# Antibody Fv variants against an Enterococcus YolD-like protein

The target was a YolD-like protein from Enterococcus. The modelled site covered several strands, their adjoining loops and a short stretch of helix.

Target sequence: MTKNEKPKKNLIKLFSNSSYRFISDFLNDSAEKRAQEQANENIFLKLKMAALQNSLVVIQVQDEKDEEKFQTISGWLPKVVTNDSIVIRTQENQLVMLTIDRIKKVTTLSPSGDQESISR

Starting antibody Fv: VH: QVQLVQSGAEVKKPGASVKVSCKAFGYIFPRDSIHWVRQAPGQGLEWVGWIFWGNGKTNYAQKFQGRVTMTRDTSISTAYMELSRLRSDDTAVYYCAREDSDLFTSDIWGQGTMVTVSS VL: DIQMTQSPSSVSASVGDRVTIACRASESIIYRLNWYQQRPGKAPQLLIYAADRLDSGVPSRFSGSGSGTDFTLTINSLQPEDFATYYCQQSLGYPLTFGGGTKLEIK

Predicted structure:
Amino acid sequence: MTKNEKPKKNLIKLFSNSSYRFISDFLNDSAEKRAQEQANENIFLKLKMAALQNSLVVIQVQDEKDEEKFQTISGWLPKVVTNDSIVIRTQENQLVMLTIDRIKKVTTLSPSGDQESISR
Amino acid sequence: QVQLVQSGAEVKKPGASVKVSCKAFGYIFPRDSIHWVRQAPGQGLEWVGWIFWGNGKTNYAQKFQGRVTMTRDTSISTAYMELSRLRSDDTAVYYCAREDSDLFTSDIWGQGTMVTVSS
Amino acid sequence: DIQMTQSPSSVSASVGDRVTIACRASESIIYRLNWYQQRPGKAPQLLIYAADRLDSGVPSRFSGSGSGTDFTLTINSLQPEDFATYYCQQSLGYPLTFGGGTKLEIK
């Protein structure tokens, strides 16, 4: 636990206006950190299952040059999936590395054709 | 388990071409890749490129681009590497290796093919 | 290109010794690091993939550790068949690149 963790947003009603911005920012950063960590864990587990099932993954990430656009990357994962970064083998047989925190949506397509999605 | 058996040693003159074969015994999955790696005498390992088994797409290291051609014939389970415009510093043992599509790692290697380029 | 720096370039050791070999990547390769053993006149053989996973049939005296840029291969209780050259290799980015090798010799 960080000693500098910011307070959650729902504590705003307990504080004065002059301290509200500081405490609100602290709470929002802490809540955002925990939500991001939970979303990362959910995405990691989905990707790990897709790797074990040999499913095609279709991944949406925010475009590096234009924050309002998304890139789509599809391919397969190796059986070893780590919890902070992944490697995808695309249908063109290229290797793409992504940090899990950049992933906005994961869609999996099983060999039997079942499709599942998880979003951040 | 897959075993890779390569063609025999070659002696070539500068400017010639060489084609090395790599025959797989056992099944190669469509999403596996065959890599080529070379080792000059007394030196380390150098990646040449790969060929994707399923569709034949290739990726070559930049220093070989324009001189190397990798192909495969799935009907006889054989991959090929052809290196053209040979020069003396192409003298090396050339290995093929199967990259397992589950591991993303070259886990099975051929025995190597010595290619000697001398005038 | 991702450069792989391997140290030491050679090591002299006796049967029963513990040997540690280091490998450093010029940028993070996360866990995408392989270790290969090459006996004289033979092809490389996979020992460890994904930094710390032993390939099938590899004796437990071999172990790998590390992530990011710094990796280690350890051989516990060295055996006569372990005298060989060892290479690390990153499997994250193209071109795939190898360390310069570590020759393990009998003392």
């Amino acid at each position: 636990m960080t000693k500098n963790e910011k307070p959650k947003k729902n504590l705003i009603k307990l504080f004065s206006n002059s301290s509200y911005r500081f405490i609100s920012d602290f709470l929002n950063d802490s809540a955002e950190k925990r939500a991001q960590e939970q979303a990362n864990e959910n995405i990691f587990l989905k990707l790990k299952m897709a790797a074990l099932q040999n499913s095609l993954v279709v991944i949406q990430v925010q475009d590096e040059k234009d924050e309002e656009k998304f890139q789509t990357i599809s391919g397969w994962l190796p059986k070893v999936v780590t919890n902070d970064s992944i490697v995808i083998r695309t249908q063109e047989n290229q290797l793409v590395m992504l940090t899990i925190d950049r992933i906005k949506k994961v869609t999996t397509l099983s060999p039997s054709g079942d499709q599942e999605s998880i979003s951040r | 388990q897959v075993q890779l058996v390569q063609s025999g040693a070659e002696v070539k003159k500068p400017g010639a071409s060489v084609k090395v074969s790599c025959k797989a015994f056992g099944y190669i999955f469509p999403r596996d890749s065959i890599h080529w790696v070379r080792q000059a005498p007394g030196q380390g390992l150098e990646w040449v490129g790969w060929i994707f088994w399923g569709n034949g797409k290739t990726n070559y290291a930049q220093k070989f681009q324009g001189r190397v051609t990798m192909t495969r014939d799935t009907s006889i389970s054989t991959a090929y590497m052809e290196l053209s415009r040979l020069r003396s510093d192409d003298t090396a043992v050339y290995y093929c290796a199967r990259e397992d599509s589950d591991l993303f790692t070259s886990d099975i290697w051929g025995q190597g093919t010595m290619v000697t380029v001398s005038s | 290109d991702i450069q792989m720096t391997q140290s030491p370039s050679s090591v002299s050791a006796s049967v029963g010794d513990r040997v540690t070999i280091a490998c450093r990547a010029s940028e993070s390769i996360i866990y995408r690091l392989n270790w290969y053993q090459q006996r004289p006149g033979k092809a490389p053989q996979l020992l460890i993939y994904a930094a710390d996973r032993l390939d099938s049939g590899v004796p437990s005296r071999f172990s790998g550790s590390g992530s990011g840029t710094d990796f280690t291969l350890t051989i516990n209780s060295l055996q006569p068949e372990d005298f060989a050259t060892y290479y690390c290799q990153q499997s994250l980015g193209y071109p795939l690149t190898f360390g310069g090798g570590t020759k393990l010799e009998i003392k």

All structures were computer models, and each effect on binding was estimated from them rather than measured. Numbering is sequential along each chain, not by an antibody scheme. Each variant was compared with the parent sequence, meaning the best design up to that point.

## Heavy-chain R31T and F104E

Heavy-chain R31, in CDR-H1, hydrogen-bonded to target N54 and lay against W76, while F104, in CDR-H3, nestled among target L77, P78, V87, R89 and L95. Replacing them with threonine and glutamate was predicted to be damaging. The variant could not be placed reliably on the target. Glutamate probably suited the largely nonpolar patch poorly, but the two edits were not separated.

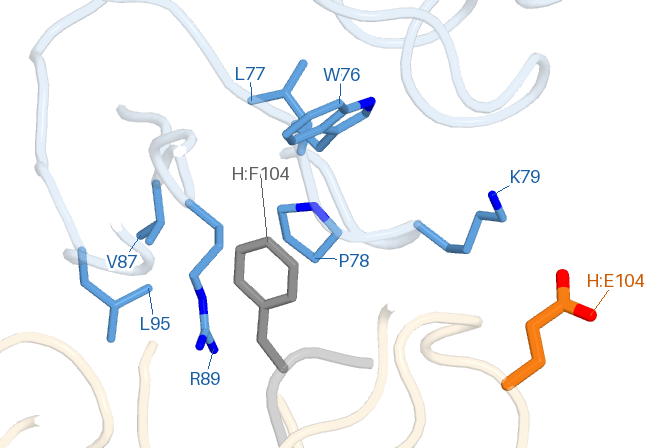
Heavy-chain F104E, overlaid on the parent pose near target L77, P78, V87, R89 and L95, with the old side chain gray, the new one orange and target residues blue. In every panel, a dashed line is a polar contact in that particular model; the text follows the consensus of the predictions, so the two can differ.

## Heavy-chain R31F

Phenylalanine replaced the arginine that touched target N54 and W76. This edit was predicted to be damaging, and no dependable binding geometry emerged. A ring might rest against W76, but phenylalanine has no side-chain donor for N54.

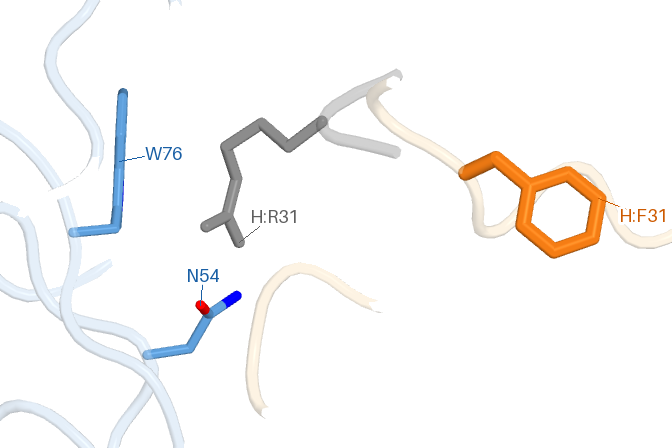
Heavy-chain R31F, overlaid on the parent pose beside target N54 and W76.

## Heavy-chain D102H

In CDR-H3, D102 held target K79 through a salt bridge, packing and a hydrogen bond between their backbones. Histidine here was predicted to be strongly advantageous, and the variant became the parent sequence.

H102 gave up the salt bridge but kept the other K79 contacts, hydrogen-bonded to the backbone of target A51 and leaned on N54. Light-chain L92 also gained contact with target V87. Linking the helix to the K79 loop apparently outweighed the charge pair.

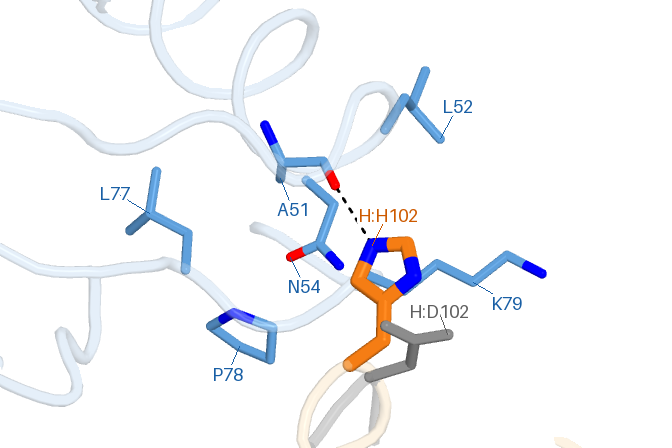
Heavy-chain D102H with target A51, N54, K79 and their neighbours.

## Light-chain R32M

The CDR-L1 arginine only grazed target P78 and V87. Its replacement by methionine was predicted to be advantageous and was carried forward. M32 settled against V87, and heavy-chain L103 gained contact with target K79. An uncharged, flexible side chain probably matched this nonpolar surface better.

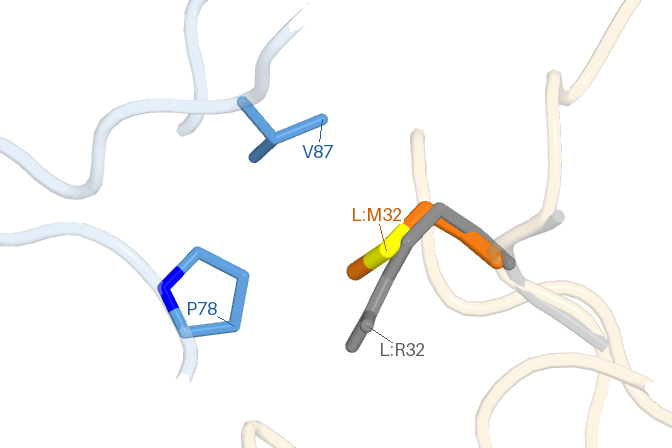
Light-chain R32M beside target P78 and V87.

## Heavy-chain E99W

E99, in CDR-H3, formed a salt bridge with target R89. Tryptophan in its place was predicted to be severely damaging.

The ring hardly reached R89. Hydrogen bonds disappeared from heavy-chain R31 to target N54, heavy-chain S33 to target N93, and light-chain Y94 to target R89. New contacts from light-chain M32 to target P78 and light-chain Y94 to the target N93 backbone did not compensate. Lost charge pairing and added bulk probably both contributed.

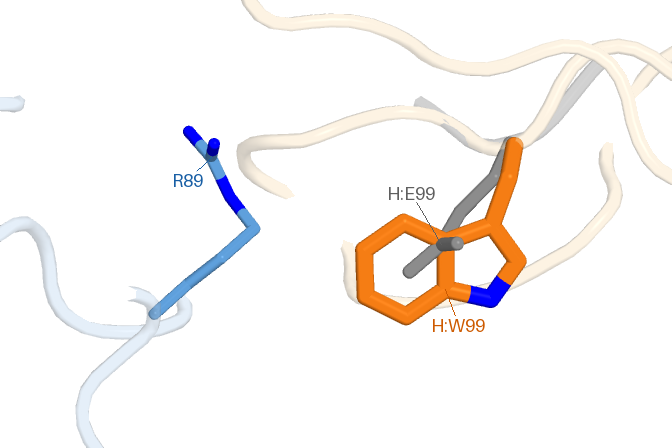
Heavy-chain E99W beside target R89.

## Heavy-chain F52L and T105V

F52, in CDR-H2, rested on target N93, whereas T105, in CDR-H3, had no consistent target contact. Together, leucine and valine were predicted to be advantageous, and both entered the parent sequence.

L52 still met N93, and V105 made no lasting contact. Light-chain I30 reached target M97, while heavy-chain S33 lost its hydrogen bond to N93. These shifts did not clearly explain the gain, and neither edit could be credited alone.

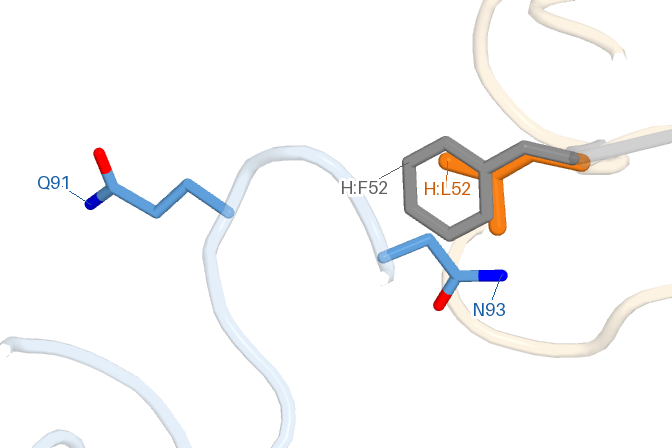
Heavy-chain F52L near target Q91 and N93.

## Heavy-chain L103V

This CDR-H3 leucine lay against target K79. Shortening it to valine was predicted to be damaging. V103 still touched K79, so the contacts offered no clear explanation. Branching nearer the backbone may have altered the fit.

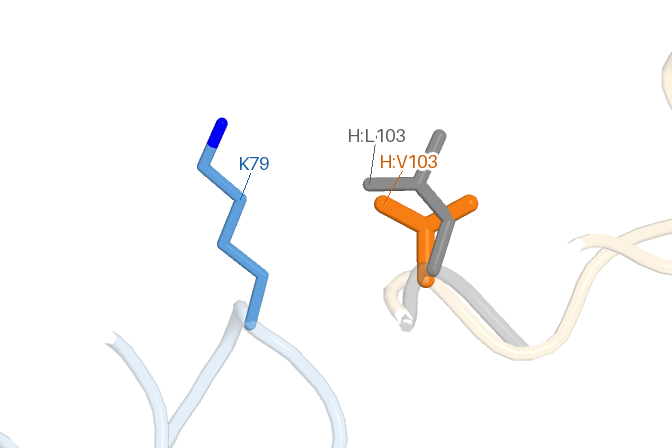
Heavy-chain L103V beside target K79.

## Light-chain Y94L

In the parent sequence, Y94 of CDR-L3 hydrogen-bonded to target R89 and the backbone of N93. The leucine variant was predicted to be damaging. L94 merely brushed target Q94, and heavy-chain H102 lost contact with target N54, although heavy-chain S33 regained its bond to N93. Leucine's lack of a polar group and shorter reach were likely causes.

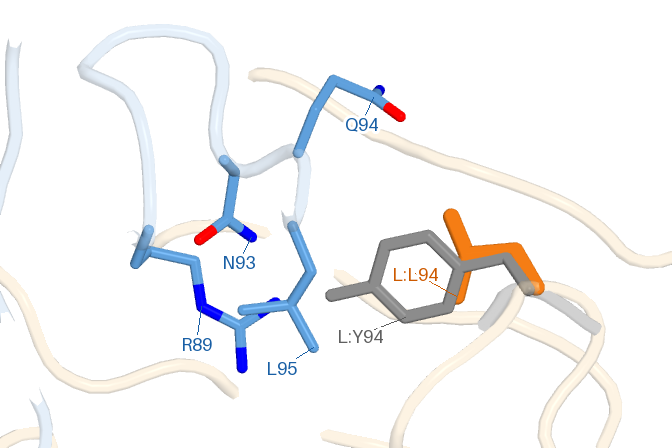
Light-chain Y94L with target R89, N93, Q94 and L95.

## Heavy-chain L103I and F104S

L103 contacted target K79, and its neighbour F104 covered target L77, P78, R89 and L95. Changing them to isoleucine and serine was predicted to be highly damaging.

I103 kept the K79 contact. S104 touched P78 and hydrogen-bonded to R89 but no longer reached L77 or L95, and light-chain L92 lost target M97. Removing the ring probably left the patch underfilled, though isoleucine may have shared the blame.

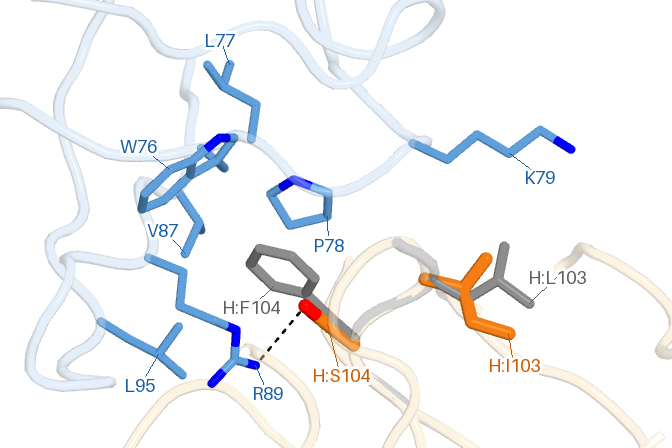
Heavy-chain L103I and F104S near target L77, P78, K79, R89 and L95.

## Light-chain L92Y

L92, in CDR-L3, sat against target V87 and M97. Enlarging it to tyrosine was predicted to be damaging. Y92 retained both partners, but light-chain I30 lost its contact with M97, suggesting that the ring disturbed neighbouring packing.

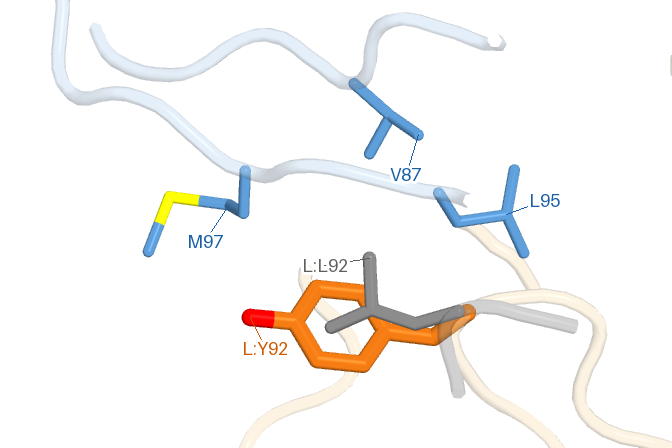
Light-chain L92Y with target V87, L95 and M97.

## Heavy-chain R31H

Histidine was substituted for the arginine that bonded to target N54 and rested on W76. The effect was predicted to be strongly damaging. H31 kept the W76 contact but lost the hydrogen bond. Together with R31F, this suggested that packing alone was insufficient and that arginine's long polar reach mattered.

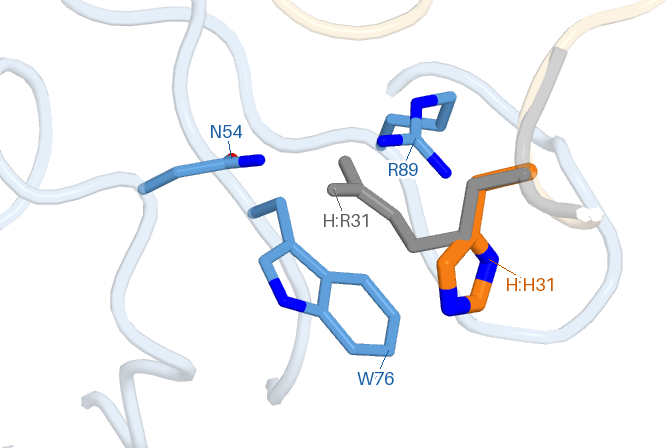
Heavy-chain R31H with target N54, W76 and R89.

## Heavy-chain H102T and F104D

H102 engaged target A51, N54 and K79, while F104 lay over target L77, P78, R89 and L95. Threonine and aspartate together were predicted to be severely damaging. Modelling gave no trustworthy arrangement of the complex, so the new contacts were unknown. Both lost rings may have mattered, as may the charge introduced at a mostly nonpolar patch.

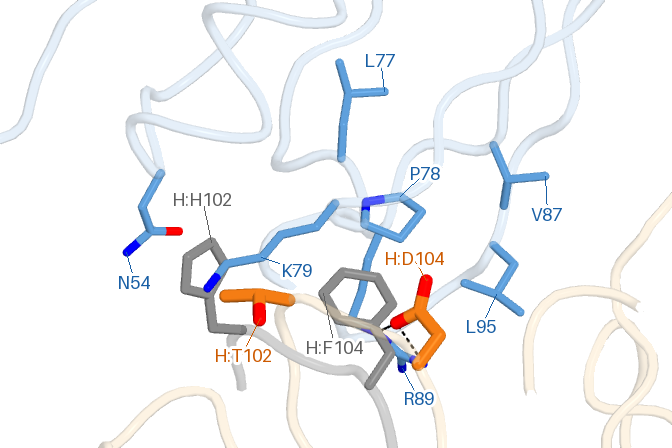
Heavy-chain H102T and F104D with target N54, L77, P78, K79, V87, R89 and L95.

## Heavy-chain L52V with light-chain R53T and L92I

Heavy-chain L52 touched target N93, light-chain R53 in CDR-L2 touched target V80, and light-chain L92 touched target V87 and M97. The combination of valine, threonine and isoleucine was predicted to be advantageous and became the parent sequence.

V52 and T53 only skimmed their partners, whereas I92 kept both of its own. Light-chain I30 gained target I86, and light-chain Y94 lost its hydrogen bond to target R89. Packing along the strands may have improved, but no single edit was shown to be responsible.

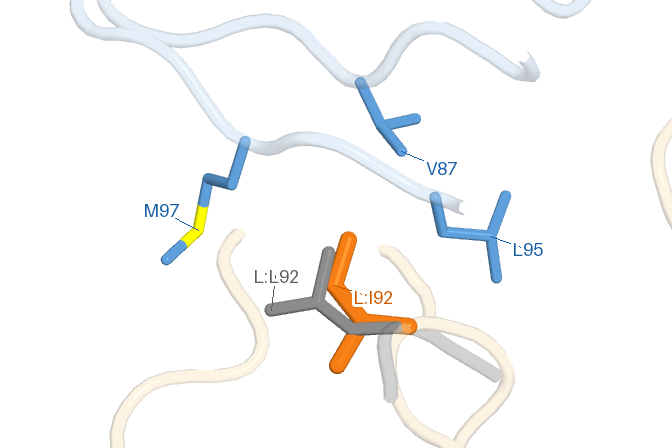
Light-chain L92I with target V87, L95 and M97.

## Heavy-chain F29S and H102D with light-chain I92L

Heavy-chain F29, in CDR-H1, had no persistent target contact, and H102 engaged target A51, N54 and K79. Light-chain I92 met target V87 and M97. Introducing serine while restoring aspartate and leucine was predicted to be highly damaging.

S29 made no stable contact, D102 kept only K79, and L92 made glancing contacts. Heavy-chain R31 lost its bond to N54 and light-chain I30 lost target I86, although heavy-chain F104 gained V87. The earlier D102H result made the loss of histidine a likely contributor, without clearing the other edits.

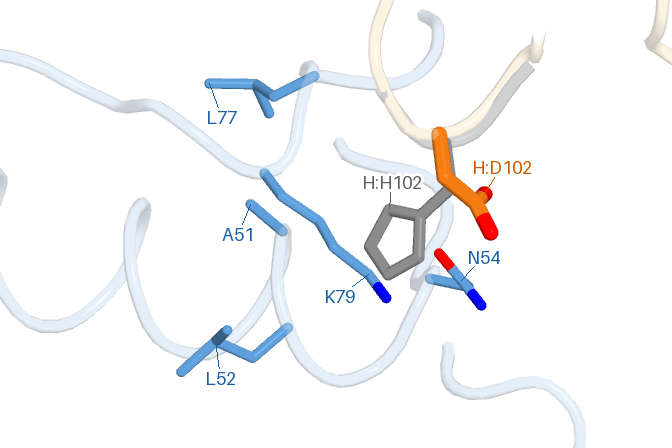
Heavy-chain H102D with target A51, L52, N54, L77 and K79.

## Heavy-chain F52V, D102H and T105V with light-chain R32M, R53T and L92I

The best design overall came from the L52V, R53T and L92I variant. Relative to the start, its accumulated edits were predicted to be strongly advantageous, and its interface was modelled with confidence.

Final sequence: VH: QVQLVQSGAEVKKPGASVKVSCKAFGYIFPRDSIHWVRQAPGQGLEWVGWIVWGNGKTNYAQKFQGRVTMTRDTSISTAYMELSRLRSDDTAVYYCAREDSHLFVSDIWGQGTMVTVSS VL: DIQMTQSPSSVSASVGDRVTIACRASESIIYMLNWYQQRPGKAPQLLIYAADTLDSGVPSRFSGSGSGTDFTLTINSLQPEDFATYYCQQSIGYPLTFGGGTKLEIK

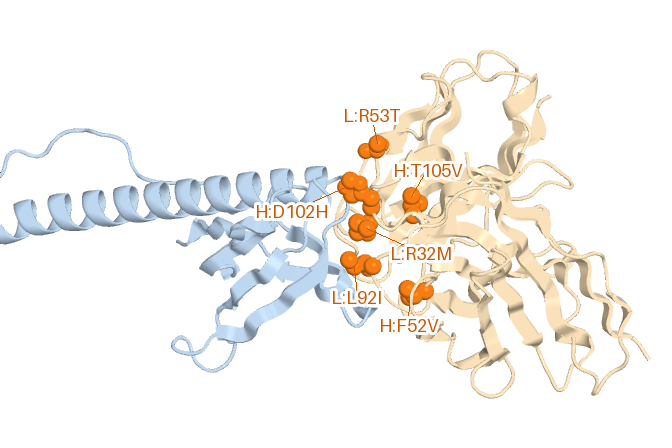
The whole final complex, with the target pale blue, the antibody pale orange and side chains that differ from the start as orange spheres.

## What the predictions favored

The predictions favored an interface built around heavy-chain CDR-H3: glutamate at 99 to pair with target R89, histidine at 102 to span target A51, N54 and K79, and leucine at 103 against K79. Phenylalanine at 104 appeared to suit the patch around target L77, P78 and L95, although it was only changed alongside other positions. Heavy-chain 31 did best as arginine, which reached both target N54 and W76.

On the light chain, the models preferred nonpolar side chains of moderate size over target V87 and M97, with methionine at 32 and isoleucine at 92 in the best design. Tyrosine was favored over leucine at 94, though it finally rested on target L95 without its earlier hydrogen bonds. Heavy-chain V52 and V105 and light-chain T53 and I92 were supported only in combination.

The predictions argued against rings at heavy-chain 31, bulk in place of the charge at 99, aspartate at 102, valine at 103, and small polar or acidic residues at 104. They also disfavored arginine at light-chain 32 and tyrosine at light-chain 92, both facing the target's nonpolar strand surface.